The target was phosphopantetheine adenylyltransferase from Pseudomonadota, an enzyme of coenzyme A biosynthesis. The site, addressed here by a nanobody (VHH), consisted mainly of a helix, the loop region following it and a nearby strand.

Target sequence: MRKTGKTKALYAGSFDPITRGHLDIIGKALMTFDAVHVAIGTNVKKQRTFSVAEGQRLIMRSIVEQWPEALPTSDAMATGGLLFDGALEVGEFTNQSLIAYARKINATHIVRGLREASDFNEEFNLHGVAERIDASIPMVHFICATQFLHVSSSTAKELDAMGESIGWLVMPSVETAFAARRG

Starting nanobody: DVQLVESGGGLVQAGGSLRLSCAASGFTFSDSAMYWGRQAPGKGREWVSGIFAYGGKTYYASSVKGRFTISRDNAKNTLYLQMNNLKPEDTALYYCATLVFEKDGVLRLKAYWGQGTQVTVSS

Backbone model:
């Protein structure tokens, strides 16, 4: 599809915390769209392990840790790193629909991730609801890389509580944040 | 305003050493990842080294690994690059850089860099 304006993808989730699986999707979105808006979506009844403010800081730090050559100083980063300052935004929304927030930030697309075939039915239903609300903001689903099949925020929390290493699930800043909570 | 000012460049013989400094202001230095890059005559920009805010984890381009050491002093808001066993191919304009999340309605990632300091390695 030829576009006359710049694209902006909204990737929303709890990110409590952000994981290597989320970063895989963010990378794919950065390769596909002109800008990516990563947002924590929550509501007043949801209990979070990390506050929204801390969650945003962990997202920001994890993105920088995932792409250490993010500066536009390396021609070798043509393989999909974060190459353009200003292409990445981090936000949050509380007690409003995904579509309402997408409108607020002028998103042109909504990005979702899929880990396996069983996720498809849930995403199909979400797509139907979102389309009824506003069909002008299409959803784009990226299939997560298979090495992230078992990577989730819940698994990271469970393994940390058991004293197990979580570095294969999350970036170093998130590991430190969990350690600080125990201390 | 973000400012990055490099110093410590100069002329040195092959095999020699130099230490570069980068004085930073206008942002929370201790919360920001810091980088060194370089640009040789007639070539594009090259990423050289990075150091994260968290844990001080360091990264190096393969061409300088084992010879260059990046470090930071958060109390002085200063980034360093110790360059040992310099080679003529290390001749370049060296500049420091940072990535800052700035609030402009939302948090946006922006890059800033200095003007650079010249390093010339003679054979």
């Amino acid at each position: 599809m030829r576009k006359t304006g710049k694209t902006k993808a909204l990737y929303a989730g709890s990110f409590d915390p952000i994981t290597r699986g989320h970063l895989d999707i963010i990378g794919k979105a950065l390769m596909t769209f002109d800008a990516v808006h990563v947002a924590i979506g929550t509501n007043v009844k949801k209990q979070r392990t990390f506050s929204v403010a801390e969650g945003q800081r962990l997202i920001m730090r994890s993105i920088v840790e995932q792409w250490p050559e993010a500066l536009p100083t390396s021609d070798a980063m043509a393989t999909g790193g974060l190459l353009f300052d200003g292409a990445l935004e981090v936000g949050e929304f509380t007690n409003q629909s995904l579509i309402a927030y997408a409108r607020k930030i002028n998103a042109t697309h909504i990005v979702r991730g899929l880990r396996e075939a069983s996720d498809f039915n849930e995403e199909f239903n979400l797509h139907g609801v979102a389309e009824r609300i506003d069909a002008s903001i299409p959803m784009v689903h990226f299939i997560c890389a298979t090495q992230f099949l078992h990577v989730s925020s819940s698994t990271a929390k469970e393994l940390d509580a058991m004293g197990e290493s979580i570095g294969w699930l999350v970036m170093p800043s998130v590991e430190t944040a969990f350690a600080a909570r125990r201390g | 305003d973000v400012q990055l000012v490099e110093s410590g460049g100069g002329l040195v013989q092959a095999g020699g050493s130099l230490r570069l400094s980068c004085a930073a202001s206008g942002f929370t230095f201790s919360d920001s990842a810091m980088y060194w890059g370089r640009q040789a005559p007639g070539k594009g920009r090259e990423w050289v080294s990075g150091i994260f805010a968290y844990g001080g984890k360091t990264y190096y381009a393969s061409s300088v690994k084992g010879r260059f050491t990046i470090s930071r002093d958060n109390a002085k808001n200063t980034l360093y690059l110790q360059m040992n066993n310099l080679k003529p191919e290390d001749t370049a304009l060296y500049y420091c850089a940072t990535l800052v999340f700035e609030k402009d309605g939302v948090l946006r990632l922006k890059a800033y860099w200095g003007q650079g300091t010249q390093v010339t390695v003679s054979s």

Every structure here was modelled, and each effect on binding comes from a computed interface score rather than an experiment. Residues are numbered sequentially along each chain, not by an antibody scheme.

In the starting model, the binder's CDR3 ran alongside the target strand containing Leu88 to Val90, while CDR1 and CDR2 met the helix around Arg61 to Glu65. Framework and CDR residues together covered the target loop from Pro68 to Thr73. Each step was made on the baseline, the best design up to that point.

## Step 1: Phe52Val

Phe52, in the binder's CDR2, rested against target Val64, Glu65 and Pro68, where the helix runs into the loop. The change to valine was predicted to be neutral, and the baseline kept phenylalanine. Valine made no lasting contact with the target, which suggests that the ring's contacts had brought little net benefit.

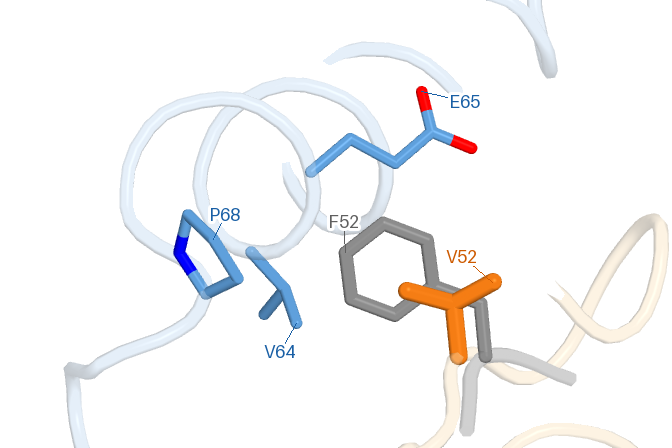
Phe52Val beside target Val64, Glu65 and Pro68, with the old side chain in gray, the new one in orange and target residues in blue. Dashes in these pictures mark polar contacts in a single prediction; a bond that most other predictions lack is treated as absent in the text.

## Step 2: Arg108Lys

Arg108 in CDR3 packed against target Glu89 and formed a salt bridge with it, while lying near the like charge of target Lys8. Lysine was neither superior nor inferior by the score, so arginine stayed. The new side chain kept the packing but had neither the salt bridge nor the approach to Lys8. Losing an attraction and a repulsion together may have evened out.

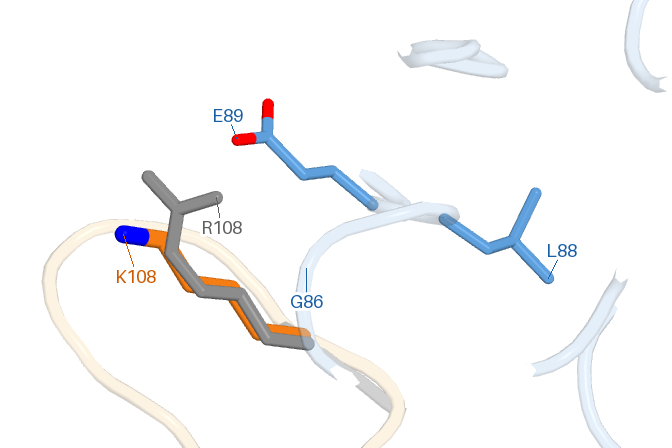
Arg108Lys with target Gly86, Leu88 and Glu89.

## Step 3: Asp31Trp

Tryptophan replaced CDR1 Asp31, the salt-bridge partner of Arg61 on the target helix. The result was a predicted loss, and the change was dropped. The model could not place this variant reliably, so its contacts were unknown. Removing the charge pair and adding a bulky ring were both plausible causes.

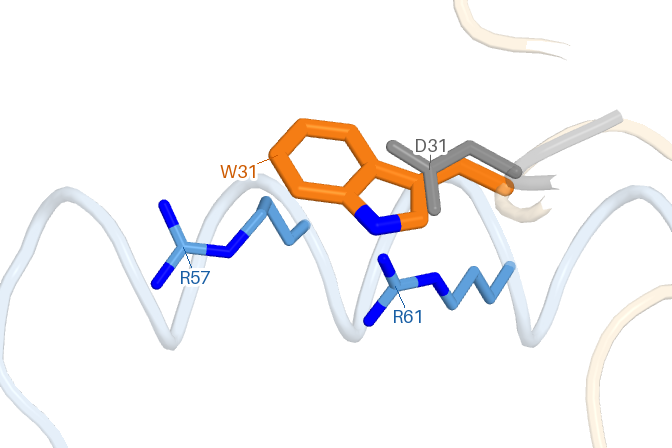
Asp31Trp near target Arg57 and Arg61.

## Step 4: Tyr54Phe

Tyr54 in CDR2 only grazed target Glu65 and Ser173. Removing its hydroxyl left the modelled interface about as good as before, and tyrosine was retained. Phenylalanine leaned on target Arg61 instead. Apparently neither the hydroxyl nor the new contact offered a clear advantage in this baseline.

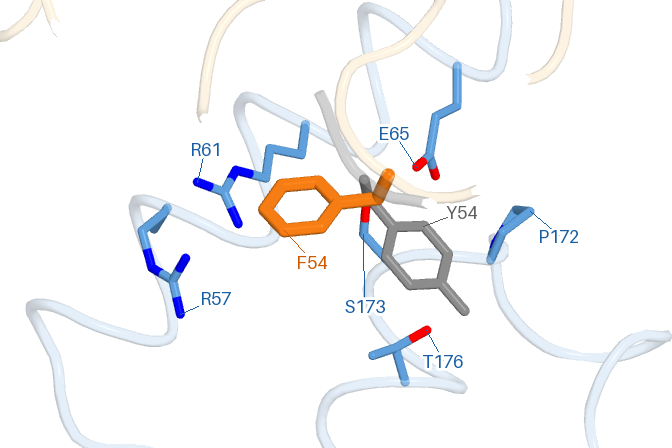
Tyr54Phe among target Arg61, Glu65, Pro172, Ser173 and Thr176.

## Step 5: Val106Arg

Val106 in CDR3, which sat against the target strand residues His37 and Glu89, became arginine. This was predicted to destabilize the complex greatly, and valine stayed. No dependable binding arrangement emerged for the variant. Although arginine could in principle pair with Glu89, the position may need a compact, β-branched residue that supports an extended backbone.

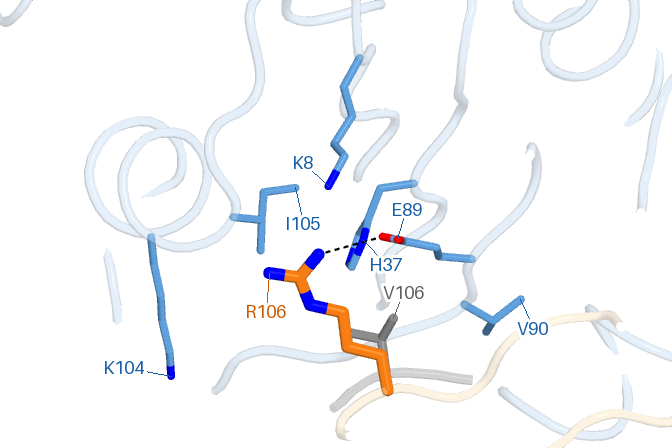
Val106Arg with target Lys8, His37, Glu89 and Val90.

## Step 6: Leu109Lys

Leu109 in CDR3 made backbone hydrogen bonds to target Gly86 and Leu88 and also packed against Leu88. With lysine there, the modelled interface deteriorated sharply, and the baseline was unchanged. The variant's placement was too uncertain to read contacts from. A likely cost was putting a charge where leucine had met a nonpolar surface.

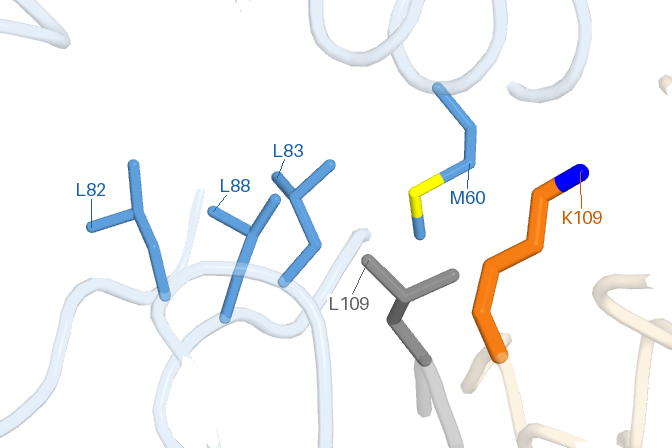
Leu109Lys amid target Met60, Leu82, Leu83 and Leu88.

## Step 7: Phe52Leu

The binder's Phe52, still lying across target Val64, Glu65 and Pro68, was changed to leucine. A large predicted gain followed, and this variant became the baseline. Leucine packed only against Glu65, so the contacts alone did not explain the gain. It may have fitted the end of the helix more easily than a rigid ring, while reaching a surface that valine could not.

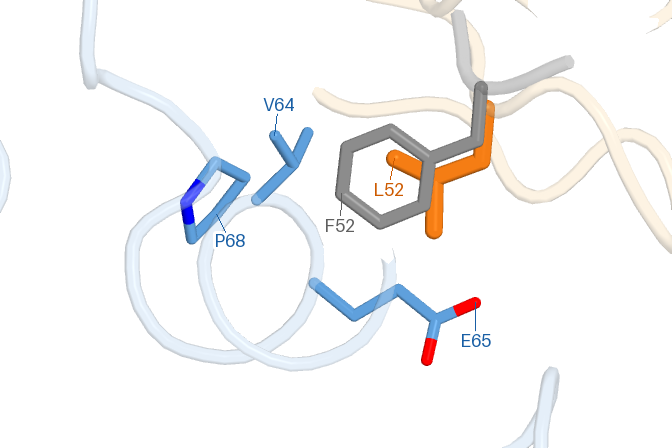
Phe52Leu next to target Val64, Glu65 and Pro68.

## Step 8: Tyr35Trp

Tyr35 in CDR1, in contact with Leu71 of the target loop, was enlarged to tryptophan. The change was predicted to be strongly deleterious and was not kept. Tryptophan still touched Leu71 and also reached target Pro72. The added contact gave no explanation for the loss, though the larger ring may have been hard to accommodate against the loop.

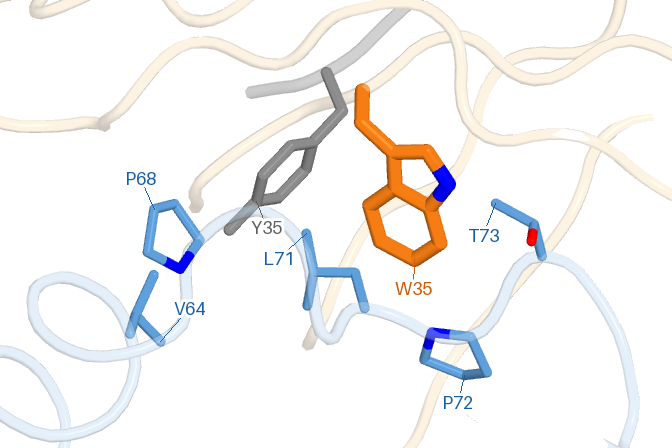
Tyr35Trp with target Pro68, Leu71, Pro72 and Thr73.

## Step 9: Ala111Asp

Ala111 in CDR3 made only glancing contact with target Leu71 and Asp85 in this baseline. Aspartate was predicted to be beneficial and was carried forward alongside Leu52.

Asp111 packed against target Pro72. Elsewhere, binder Tyr54 gained contacts with target Pro172 and Thr176, and binder Leu99 with Val64, while binder Arg45 and Val106 lost their packing on Thr73 and His37, respectively. No salt bridge appeared at Asp111, so the benefit may have come from this wider adjustment.

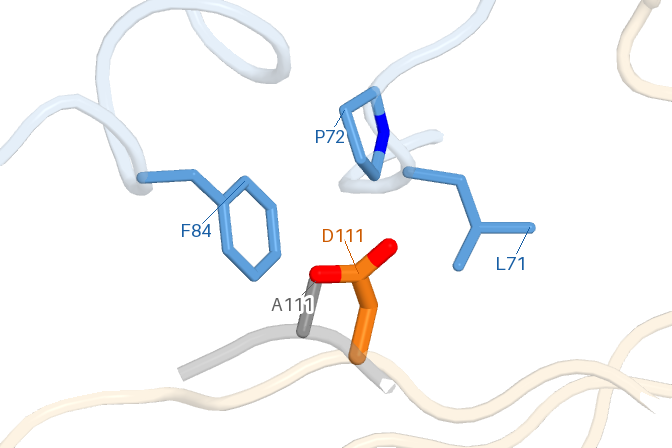
Ala111Asp beside target Leu71, Pro72 and Phe84.

## Step 10: Asp111Lys

Lysine reversed the charge of binder Asp111, which lay against target Pro72. The variant was far inferior by the score, so aspartate remained. Lysine touched target Leu83 instead. The backbone hydrogen bond between binder Arg45 and target Ser74 disappeared, as did the packing of binder Tyr54 on Thr176 and Ala97 on Leu71. Length, charge or both may have disturbed how the binder sat on the loop.

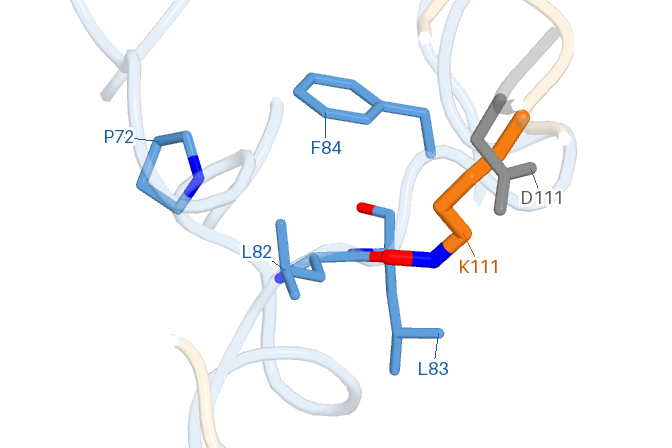
Asp111Lys with target Pro72, Leu82, Leu83 and Phe84.

## Step 11: Leu52Ile

Binder Leu52, packed against target Glu65, was exchanged for its isomer isoleucine. This brought a large predicted loss, and leucine was kept. Isoleucine still met Glu65, but binder Leu99 lost contact with target Ala70, and binder Leu109 with target Leu83. Since the isomers match in size and are similarly nonpolar, branching next to the backbone was the likely problem, with effects reaching CDR3.

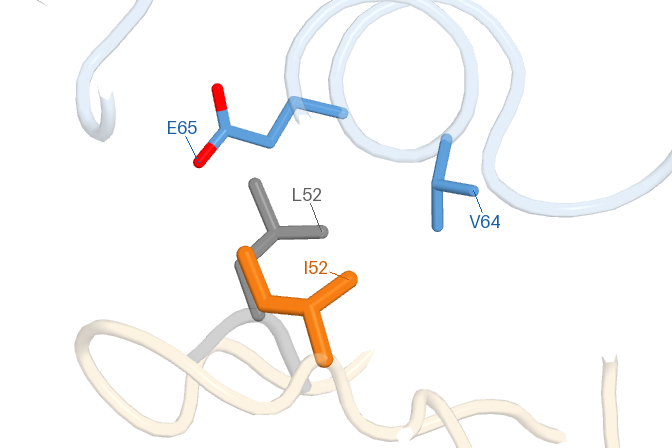
Leu52Ile near target Val64 and Glu65.

## Step 12: Leu52Tyr

Tyrosine next took the place of binder Leu52 opposite target Glu65. The modelled interface deteriorated markedly, leaving the baseline as it was.

Tyrosine hydrogen-bonded to the Glu65 backbone and packed on Glu65 and Pro68, but the binder moved. Its Val106 regained target His37, while its Arg45 lost hydrogen bonding to Ser74 and its Tyr54 left Thr176. Making room for the ring probably cost more elsewhere than the local contacts returned.

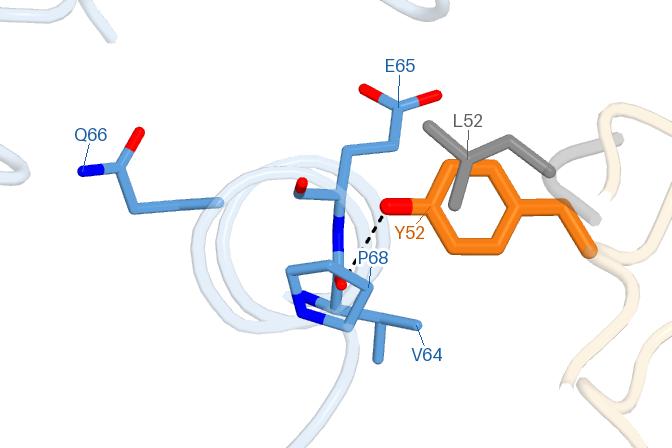
Leu52Tyr with target Val64, Glu65, Gln66 and Pro68.

## Step 13: Leu107Lys

Leu107 in CDR3 touched target Gln56 and shared a backbone hydrogen bond with target Val90. Lysine at this position was predicted to destabilize the complex and was set aside.

It preserved the backbone bond and packed on target Met60 and Val90, but the binder settled differently. Binder Tyr35 traded Leu71 for packing and a hydrogen bond at Pro68, binder Phe101 gained Leu88, and binder Arg45 lost its hydrogen bonds to Ser74. A charge beside this largely nonpolar patch may have driven the rearrangement.

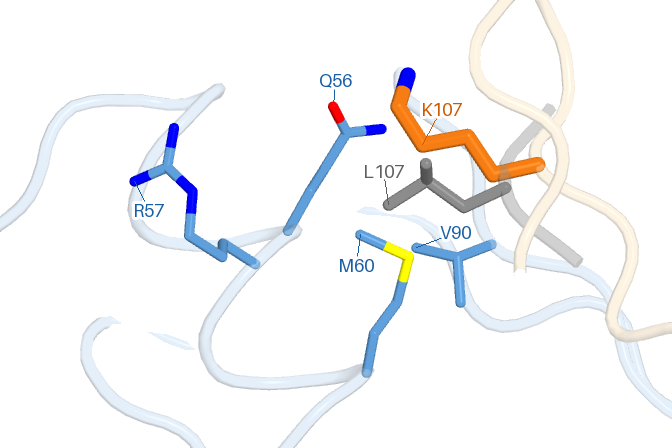
Leu107Lys among target Gln56, Arg57, Met60 and Val90.

## Step 14: Leu107Ile

The same binder leucine, with its Gln56 contact and backbone bond to Val90, was changed to isoleucine. There was no appreciable predicted gain or loss, and leucine stayed. Isoleucine kept both interactions and added target Met60. Unlike position 52, this position seemed to accept either branching pattern.

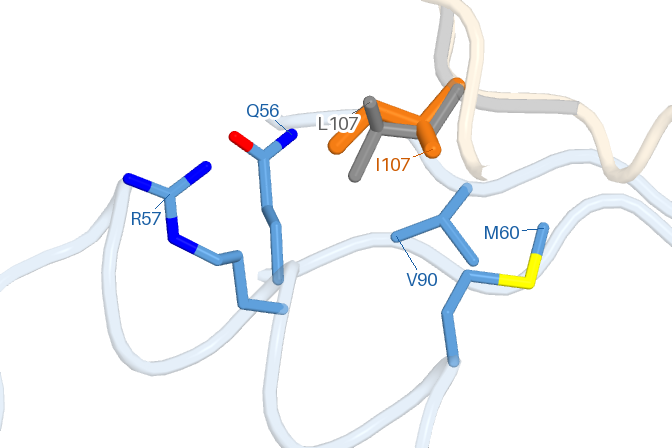
Leu107Ile among target Gln56, Arg57, Met60 and Val90.

## Step 15: Asp111Phe

Binder Asp111, resting on target Pro72, was replaced with phenylalanine. The change was predicted to be highly deleterious and was discarded. The ring contacted target Leu71, Pro72 and Phe84, but binder Arg45 lost a hydrogen bond to Ser74, and binder Ala97 and Leu99 lost Leu71 and Ala70, respectively. As with lysine, a larger side chain seemed to gain its own contacts at the expense of others along the loop.

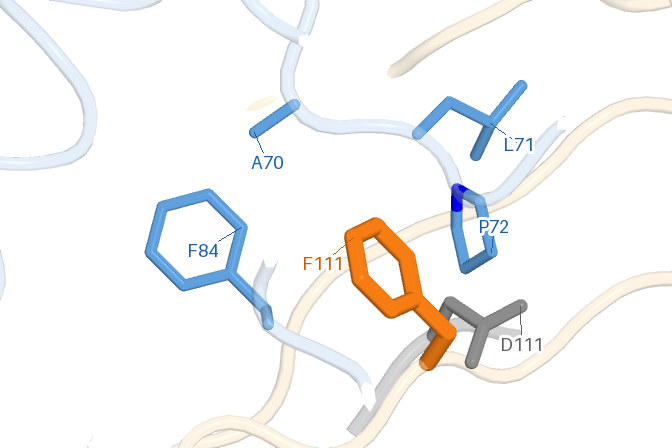
Asp111Phe beside target Ala70, Leu71, Pro72 and Phe84.

## Step 16: Phe101Ile

Phe101 in CDR3 spanned Met60, Arg61 and Val64 on the target helix. With isoleucine there, the modelled interface improved, and the change joined the baseline. Isoleucine touched only Met60, and binder Leu109 lost its contact with target Phe84. The contacts did not account for the improvement, although a smaller side chain may have eased crowding against the helix.

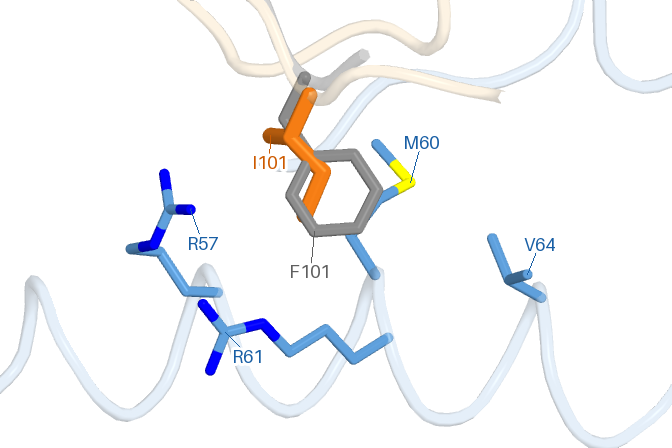
Phe101Ile with target Arg57, Met60, Arg61 and Val64.

## Step 17: Asp31Glu

Binder Asp31, which both packed against target Arg61 and formed a salt bridge with it, was lengthened to glutamate. The change was predicted to be neutral, so aspartate was retained. Glutamate kept the salt bridge without the packing. Together with the tryptophan result, this suggested that the charge pair mattered more than the exact length of the acid.

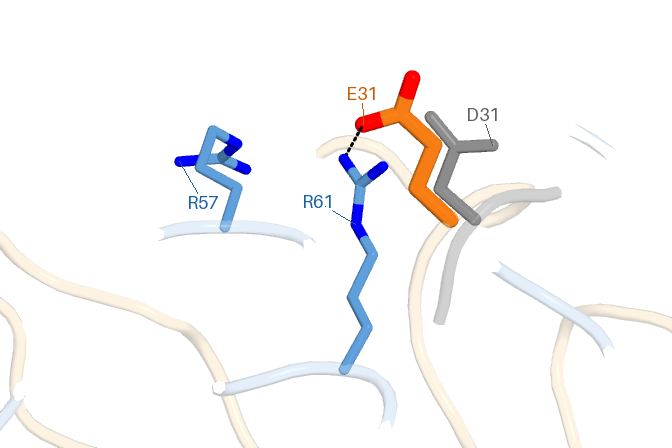
Asp31Glu near target Arg57 and Arg61.

## The resulting design

The best design overall was the baseline set in step 16, carrying Phe52Leu, Phe101Ile and Ala111Asp. It was far superior to the start by the score, and its interface was predicted with confidence.

Final nanobody: DVQLVESGGGLVQAGGSLRLSCAASGFTFSDSAMYWGRQAPGKGREWVSGILAYGGKTYYASSVKGRFTISRDNAKNTLYLQMNNLKPEDTALYYCATLVIEKDGVLRLKDYWGQGTQVTVSS

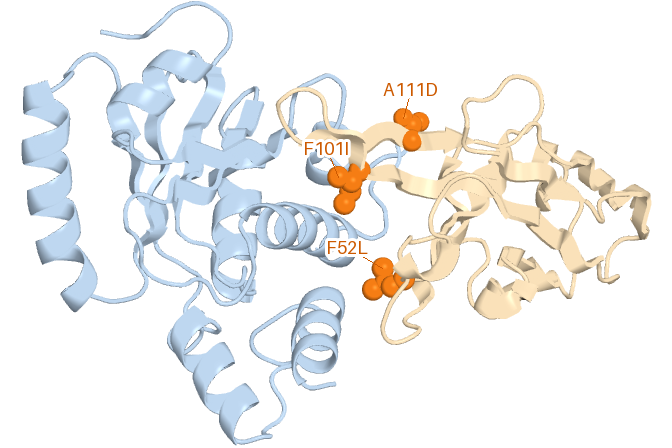
The whole final complex, with the target in pale blue, the binder in pale orange and the side chains that differ from the start as orange spheres.

## What the predictions favored

Along the target helix, the predictions favored an acid at binder position 31 to pair with Arg61, and aliphatic side chains over the rings tried at 52 and 101. Position 52 was particular about shape: leucine stood out, and even isoleucine could not replace it. At 101, isoleucine against Met60 was preferred to phenylalanine.

Along the target strand, they favored nonpolar CDR3 residues: valine at 106, leucine or isoleucine at 107 with its backbone bonded to Val90, and leucine at 109, which ended up against Met60, Val64 and Leu83. Position 108, facing Glu89, accepted arginine or lysine.

At the target loop, they favored tyrosine over tryptophan at 35 and a short aspartate at 111. In the final model, binder Tyr35, Trp47, Ala97, Leu99 and Trp113 surrounded target Leu71, and binder Arg45 hydrogen-bonded to Ser74, though of these only Tyr35 was varied.

The changes to avoid were positive charges at 106, 107, 109 and 111, and bulkier aromatic replacements at 31, 35, 52 and 111. Extra contacts at the changed residue were a poor guide to predicted binding, and often came with losses elsewhere in the interface.